Designing a minibinder against a bacterial lysozyme

Let's begin with the surface that the binder covers. Our target is a bacterial lysozyme, and the site combines small alanine and glycine residues, which leave the backbone within reach, with an asparagine-rich loop and helices carrying both charged and hydrophobic side chains. Facing it is a helical minibinder of 87 residues.

Here is the target: MTNNLTIDDAGRAFITHEEGEVLHEYKCAAGVDTIGVGHTQGVFDGEVITESQSQAFLSADLSHFEAAVNRMVTVPLNQHQFNALVSFAFNLGEGALQKSSLLKLINANVKDPAELTAHFTMWDNVNGKPNASILARRNREAALFLSN

And here is the starting binder: MTVKEFKKHMKAVKEVFLSNYRLYRQVKLLLLKAIKELPEGEGDKEVEEIVEELEKKFGDGDPDSDELNKSIDEAEEKVIEILKKYE

Predicted structure:
Amino acid sequence: MTNNLTIDDAGRAFITHEEGEVLHEYKCAAGVDTIGVGHTQGVFDGEVITESQSQAFLSADLSHFEAAVNRMVTVPLNQHQFNALVSFAFNLGEGALQKSSLLKLINANVKDPAELTAHFTMWDNVNGKPNASILARRNREAALFLSN
Amino acid sequence: MTVKEFKKHMKAVKEVFLSNYRLYRQVKLLLLKAIKELPEGEGDKEVEEIVEELEKKFGDGDPDSDELNKSIDEAEEKVIEILKKYE
């Protein structure tokens, strides 16, 4: 069985909060024209967009990760669970989710909140070292996954 | 882009990333920008090959920190040599 969900408004709001949103063009660290929620495709110098346009870019940029979560998770997901896993994959890459013990627990239908939280929060490294900001994000994603 | 610009952006990318996957993605963005700014020919194709090698190793996510940093350093050295040909 595969899921067939898409990120809803609440999920996009969650990811926007985690990633940040900038409605005018700026240069990212790599010197690339960037706008919205980390969107780089087709961005031009001095571009300004609305929040609605920014969220449309985000929806398009999330589609790959939505497809990956729908494919990888073999048990039914609710919307909150889906949103949390898309946020996780968007931040860490779909390969991180694919290899994870978190995915294995979810596909085994494990429901224990402490166990699931622990397997989200193990993904807290930046450059091989624990990072408090990333850990806080993993905890928020776990809480979202566990919420009703 | 110049060697000086490339080194500046590489330093910035290394300083601001949040995860190994995001570091890889930022390095990829920088290399794609460098390709776009090189004339069609040998230089841009050499950088394209470097991007393809990195994508094979890290494109799906979850890169090992030591392997990623080593590969980024190696890619940086190669790209600097390529860019020098155009200054």
């Amino acid at each position: 069985m595969t899921n067939n969900l898409t990120i809803d408004d609440a999920g996009r709001a969650f990811i926007t909060h985690e990633e940040g949103e900038v409605l005018h063009e700026y240069k990212c660290a790599a010197g690339v024209d960037t706008i919205g929620v980390g969107h780089t495709q087709g961005v031009f110098d001095g571009e300004v967009i609305t929040e609605s346009q920014s969220q449309a870019f985000l929806s398009a940029d999330l589609s790959h990760f939505e497809a990956a979560v729908n494919r990888m998770v073999t048990v039914p997901l609710n919307q909150h669970q889906f949103n949390a896993l898309v946020s996780f994959a968007f931040n860490l890459g779909e390969g991180a989710l694919q290899k994870s013990s978190l995915l294995k627990l979810i596909n085994a239908n494990v429901k224990d909140p402490a166990e699931l939280t622990a397997h989200f929060t193990m993904w807290d490294n930046v450059n091989g070292k624990p990072n408090a900001s990333i850990l806080a994000r993993r905890n928020r994603e776990a809480a979202l996954f566990l919420s009703n | 882009m110049t060697v000086k610009e490339f080194k500046k952006h590489m330093k910035a990318v290394k300083e601001v990333f949040l995860s190994n996957y995001r570091l890889y993605r930022q390095v990829k963005l920088l290399l794609l920008k460098a390709i776009k700014e090189l004339p069609e020919g040998e230089g841009d194709k050499e950088v394209e090959e470097i991007v393809e090698e990195l994508e094979k190793k890290f494109g799906d996510g979850d890169p090992d920190s030591d392997e990623l940093n080593k590969s980024i350093d190696e890619a940086e050295e190669k790209v600097i040599e390529i860019l020098k040909k155009y200054e």

Every structure and every change in binding you'll meet is computed, with nothing measured at the bench. Each variant is made from the best design so far, which I'll call the template, and is compared with it. Edits always refer to the binder.

1. We start with two loop edits, S19T and D62S, and the binder bearing them is predicted to stick better than the starting design. Thr19 keeps the serine's hydrogen bond to the backbone of target Asn91 and, with its extra methyl group, also rests against target Leu92. Ser62 gives up the aspartate's salt bridge to target Lys99 and its contacts with target Ala96 and Trp123. We can't divide the credit, and both edits go into the template.

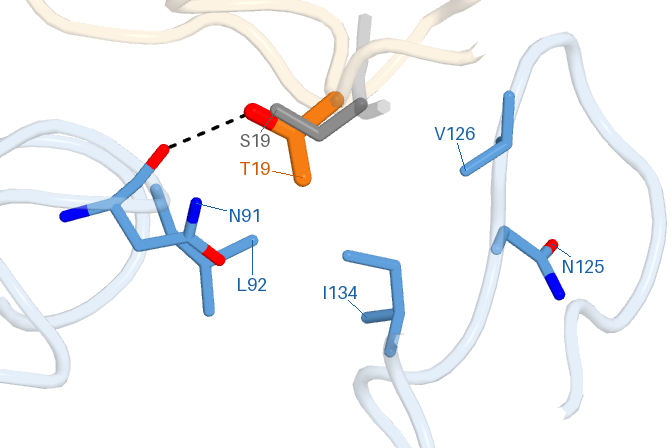
S19T, with the old side chain in gray, the new one in orange, and target Asn91, Leu92, Asn125, Val126 and Ile134 in blue. Each close-up shows one of several predicted models, with close polar atoms joined by dashes; the description keeps to bonds found in a majority of the models.

2. Our calculations indicate that R22I strongly disfavors complex formation. From helix 2, the binder's Arg22 forms a salt bridge with target Glu19 and a hydrogen bond to the backbone of target Phe90. An isoleucine side chain can supply neither, which probably explains why this variant can't be placed reliably on the target. We keep the template.

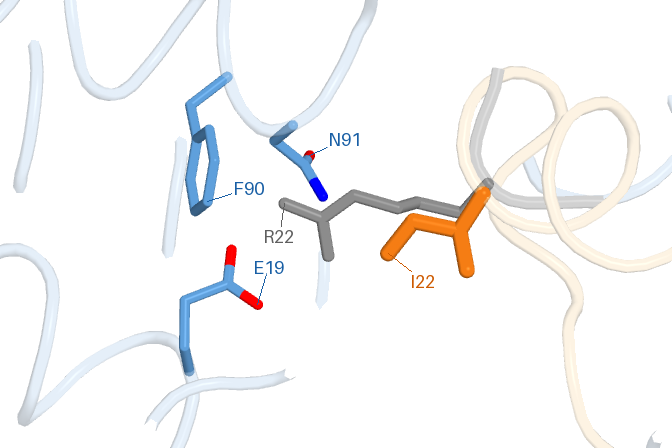
R22I, laid onto the template's pose, with target Glu19, Phe90 and Asn91.

3. Think of R22H as a large downgrade to predicted binding, again with no dependable model of the complex. Histidine can form hydrogen bonds, but it is shorter than arginine and mostly uncharged. So polarity alone seems insufficient to engage target Glu19 and Phe90, and arginine stays.

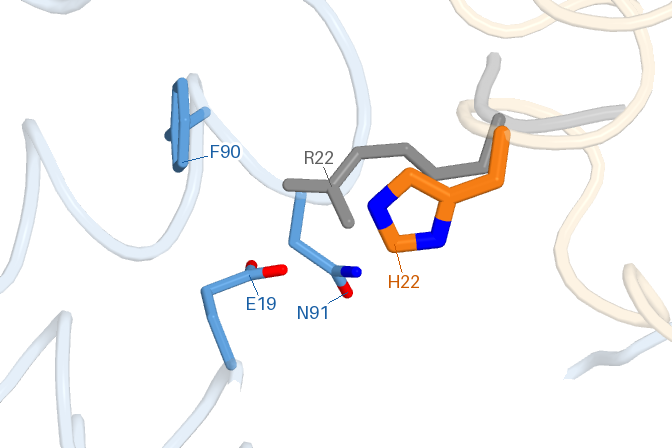
R22H, superposed on the template's pose, beside target Glu19, Phe90 and Asn91.

4. The binder bearing D60S is expected to hold on about as well as the template. This loop residue hydrogen bonds to target Glu94 and Gly95, backbone to backbone, and serine preserves that pairing while losing some packing against Gly95. A main-chain interaction plausibly cares little about the side chain. With no clear gain, we retain Asp60.

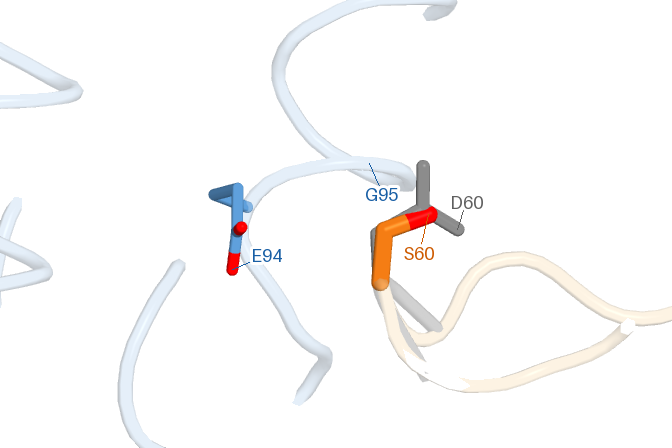
D60S alongside target Glu94 and Gly95.

5. For V13L, the calculations point to a much less favorable complex. Val13, in the binder's first helix, nestles against target Ala29 and Ala30, whereas the leucine variant finds no convincing bound arrangement. Both side chains are hydrophobic, so my reading is that the longer, differently branched leucine fits poorly. Valine remains.

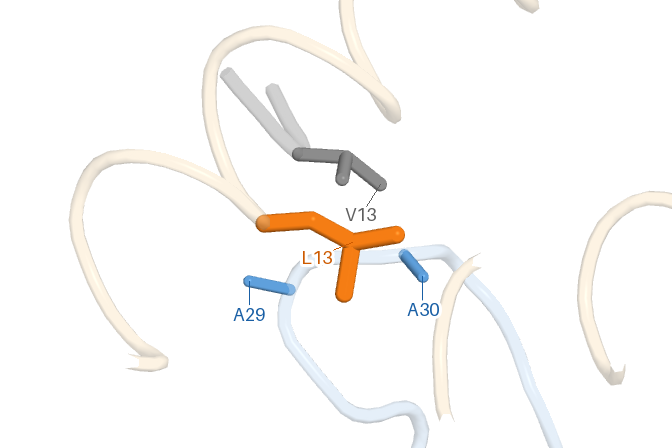
V13L with target Ala29 and Ala30.

6. R22L amounts to a steep drop in predicted binding, and where the binder would sit becomes uncertain. Leucine can mimic arginine's hydrocarbon stem, but has nothing to offer the carboxylate of target Glu19 or the polar backbone of target Phe90. That suggests the charged tip is what matters, and we leave the template alone.

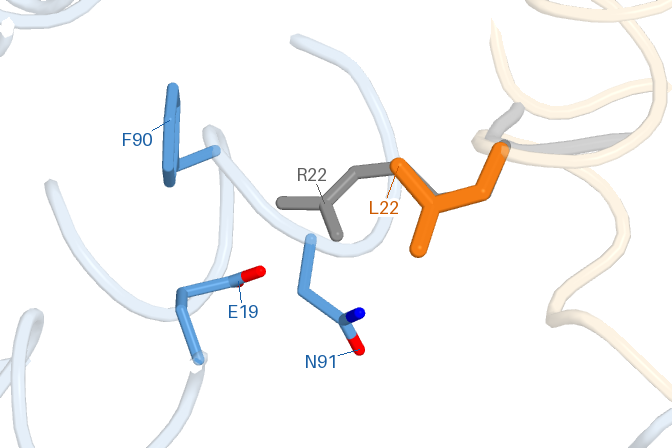
R22L, placed in the template's pose, near target Glu19, Phe90 and Asn91.

7. With K33L, the binder is predicted to stick far worse than the template. Lys33, on helix 2, lies along target Gly31 and Val32 and hydrogen bonds to the backbone of that glycine. The variant gives no trustworthy structure to inspect, but leucine lacks both lysine's reach and its amino group, and either loss could matter. We keep lysine.

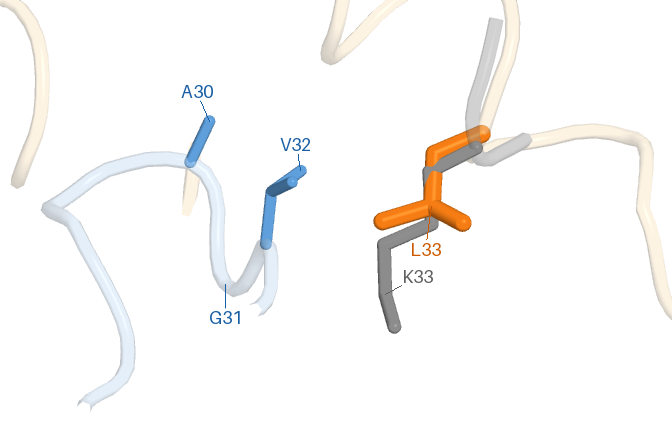
K33L, overlaid on the template's pose, with target Ala30, Gly31 and Val32.

8. Our calculations say that R22P weighs heavily against the complex, leaving its geometry unresolved. Proline removes the side chain that engages target Glu19 and Phe90, and it may also disturb the binder's backbone. We needn't invoke that disturbance, though, since isoleucine, histidine and leucine fare badly here too. The template stands.

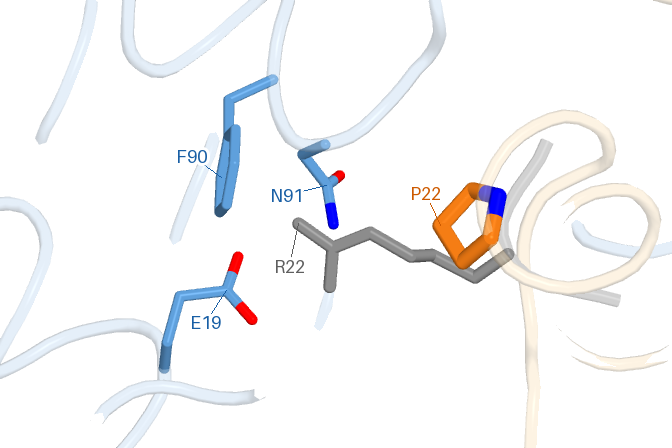
R22P with target Glu19, Phe90 and Asn91.

9. Count T19Q as a major setback for modelled binding. The binder's Thr19 bonds to the backbone of target Asn91 while touching target Leu92; with glutamine, no reliable placement emerges. Since serine and threonine are both accommodated, I infer that this loop position needs its polar group on a short side chain. Threonine stays.

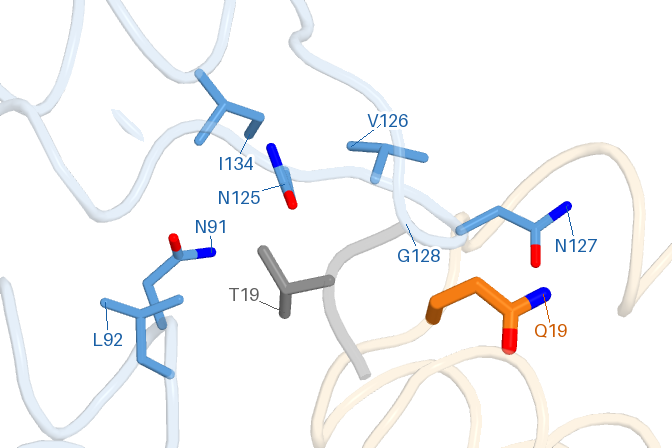
T19Q, laid onto the template's pose, among target residues including Asn91, Leu92, Val126 and Ile134.

10. The binder carrying L30F is expected to grip much more weakly than the template. On helix 2, phenylalanine meets target Ala30 just as leucine does. But look elsewhere: the binder's His9 loses its hydrogen bond to the backbone of target Ala29 and its contact with target Ala30. The bulkier ring may be shifting the neighboring helix, and we don't carry it forward.

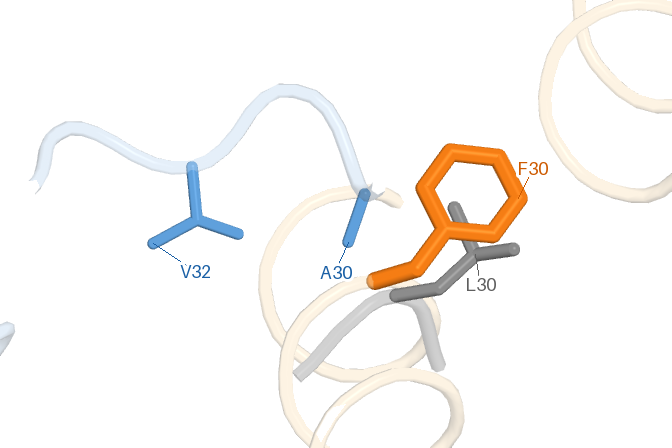
L30F next to target Ala30 and Val32.

11. By our calculations, Y21F makes complex formation far less favorable. Either ring, at this helix 2 position, lies against target Phe65, Leu92 and Gly93, so the contacts don't explain the result. The only chemical difference is tyrosine's hydroxyl, which may have a role we aren't seeing. We hold on to Tyr21.

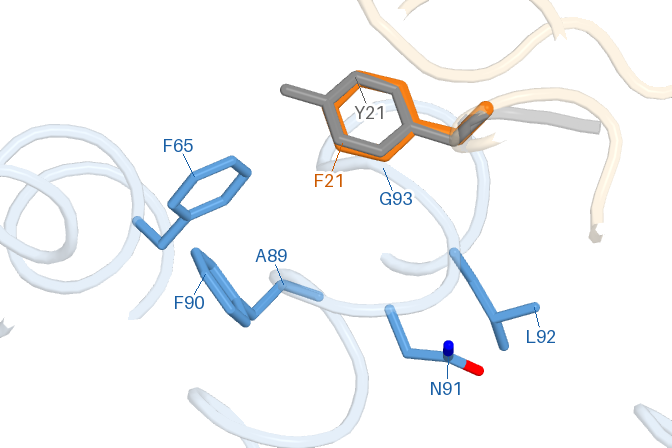
Y21F among target residues including Phe65, Leu92 and Gly93.

12. Think of P63G as a large upgrade to predicted binding. The loop proline only grazes target Trp123, and glycine makes no lasting contact at all. Next door, however, the binder's Ser62 now settles against target Gly95 and Lys99. Farther away, binder His9 gains contact with target Gly31, while binder Leu30 loses it with target Ala30. Glycine's flexibility probably lets the loop fit more closely, and this variant becomes the template.

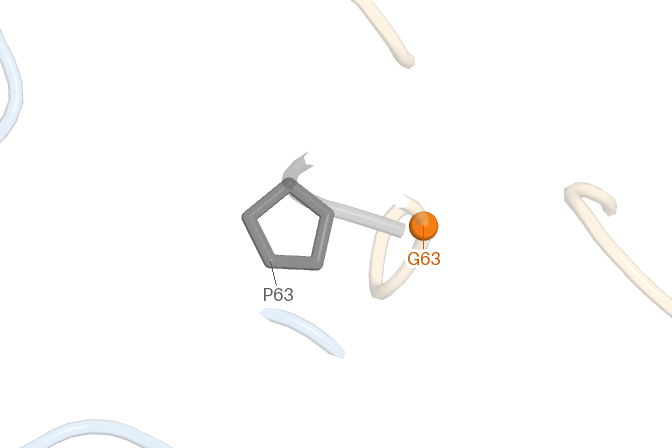
P63G, with the old binder laid onto the new pose and no target residue near enough to draw.

13. With H9L, the binder is modelled as sticking about as well as the template. Histidine, in helix 1, bonds to the backbone of target Ala29 and leans on target Ala30 and Gly31. Leucine merely brushes these residues, and binder Ala12 also loses its contact with target Ala29. Apparently this template can spare those interactions, though we keep His9.

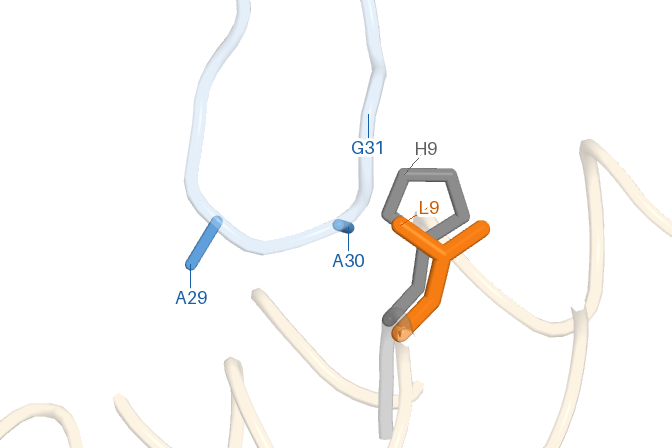
H9L facing target Ala29, Ala30 and Gly31.

14. Taken together, A12L and S65A are computed to be roughly neutral toward complex formation. Despite its size, Leu12 makes less contact with target Ala29 than alanine does. In helix 4, Ser65 only skims target Asn127 and Gly128, and Ala65 skims just the glycine. Binder Leu30 regains contact with target Ala30, so small effects may be cancelling. Neither edit is adopted.

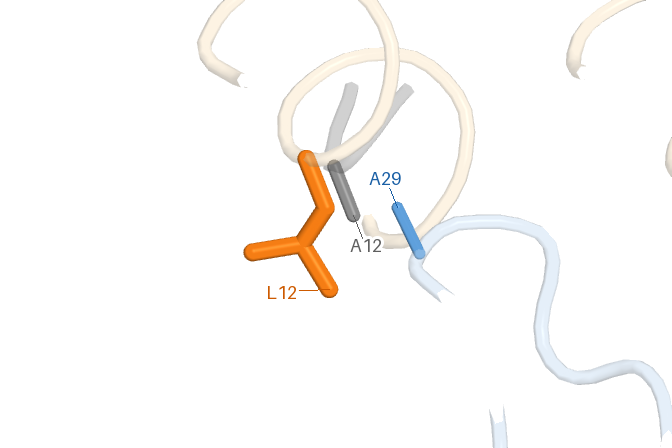
A12L beside target Ala29.

15. You can regard L18F as a neutral edit for predicted binding. Leucine and phenylalanine both make only glancing contact with target Val126 and Asn127. This loop position seems to lie at the rim of the interface, where a larger side chain buries little extra surface. The template is unchanged.

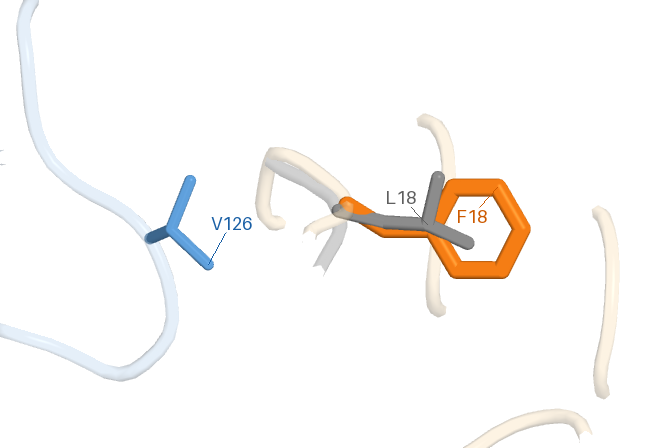
L18F near target Val126.

16. The binder bearing S62Q and S65D is predicted to stick worse than the template. Ser62 sits against target Gly95 and Lys99, whereas glutamine scarcely reaches the lysine. Asp65 gains a hydrogen bond to the backbone of target Gly128, but binder Asp60 now lies near the like charge of target Glu94. A poorer loop fit may outweigh the new bond, although we can't blame either edit alone. Both are left behind.

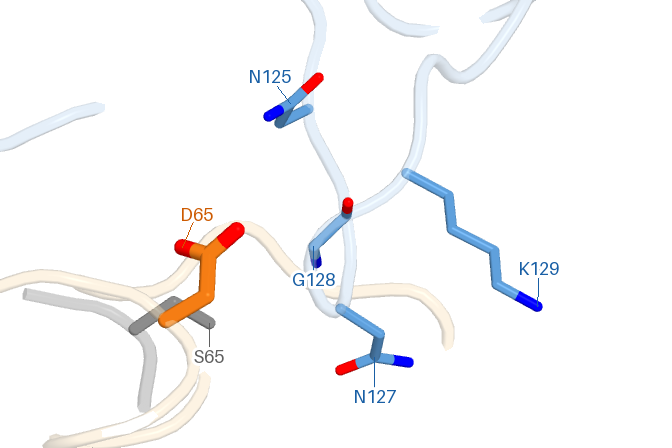
S65D with target Asn125, Asn127, Gly128 and Lys129.

17. Our calculations indicate that L18Y makes little difference to complex formation. Tyrosine keeps leucine's faint contact with target Val126 and Asn127 and adds an equally faint one with target Ala29. As with phenylalanine, the ring seems to find nothing substantial to hold, so Leu18 remains.

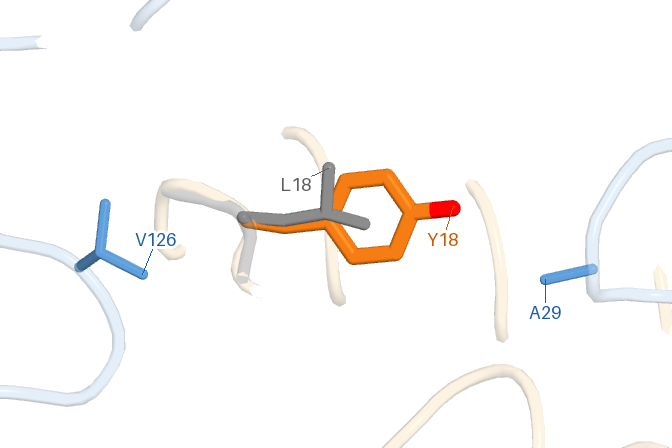
L18Y with target Ala29 and Val126.

18. Think of F17I with K33R as an even trade in predicted binding. Ile17, in a loop, preserves phenylalanine's contact with target Val126. Lys33 in this template rests on target Val32, and arginine adds contact with target Gly31 and a hydrogen bond to the backbone of target Ala30. Meanwhile, binder His9 loses touch with target Gly31. The result fits a preference for a long, basic residue at position 33, but neither edit is tested alone or kept.

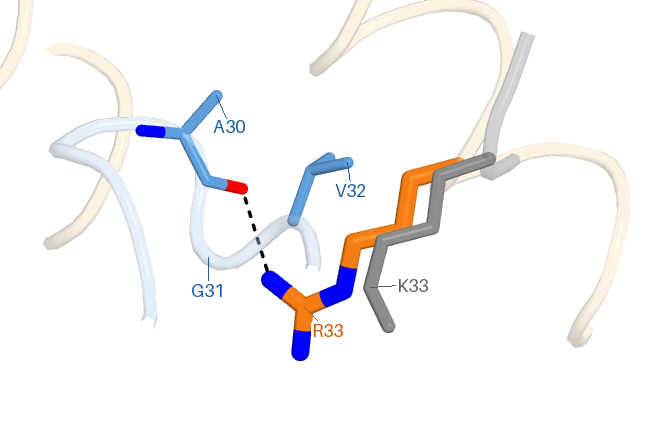
K33R alongside target Ala30, Gly31 and Val32.

19. The binder bearing F17E is predicted to stick better than the template. Glutamate still lies against target Val126, as phenylalanine does, and it adds a hydrogen bond to target Asn131. The likely advantage is that its stem supplies the packing while its carboxylate suits the polar surroundings. We carry this edit forward.

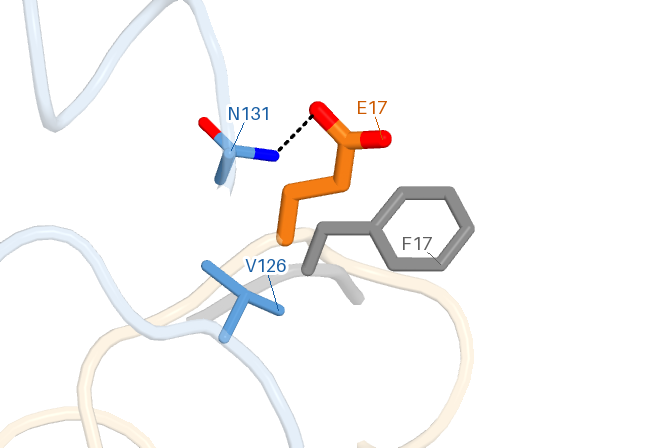
F17E with target Val126 and Asn131.

That makes variant 19 the best design overall. It combines F17E, S19T, D62S and P63G, and it is predicted to bind far better than the start, with a confidently modelled interface.

Here is its sequence: MTVKEFKKHMKAVKEVELTNYRLYRQVKLLLLKAIKELPEGEGDKEVEEIVEELEKKFGDGSGDSDELNKSIDEAEEKVIEILKKYE

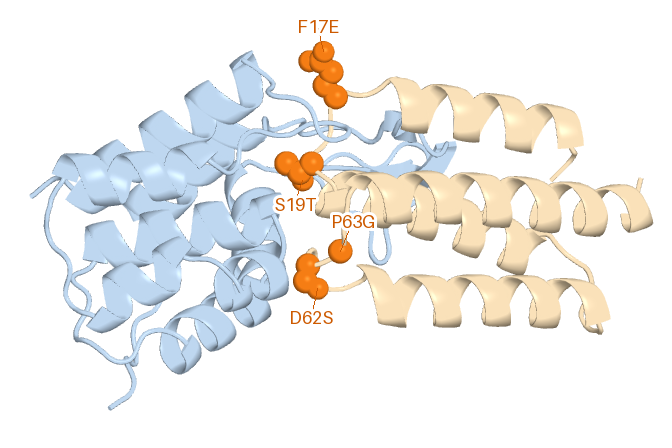
The whole final complex, with the target in pale blue, the binder in pale orange, and side chains that differ from the start as orange spheres.

So what does this target want from a binder? On helix 2, the predictions favor arginine at position 22, reaching target Glu19 and the backbone of target Phe90 despite the nearby positive charge of target Arg137. They also favor tyrosine over phenylalanine at 21, leucine over phenylalanine at 30, and a long, basic side chain at 33. Elsewhere, compact residues seem to fit best: valine at 13 against the target's alanines, and a short hydroxyl-bearing residue such as threonine at 19.

In the binder's loops, the predictions favor glutamate at 17, combining packing with a hydrogen bond, and glycine at 63 beside a serine at 62. Position 60 appears to work through its backbone, while positions 9 and 18 accept the substitutions tried with little change.

What they argue against is stripping the polar ends from the binder's Tyr21, Arg22 or Lys33, adding bulk at 13, 19 or 30, and pairing glutamine at 62 with aspartate at 65. On this surface, predicted binding gains little from extra hydrophobic bulk, and appears to depend on a close fit and well-placed polar groups.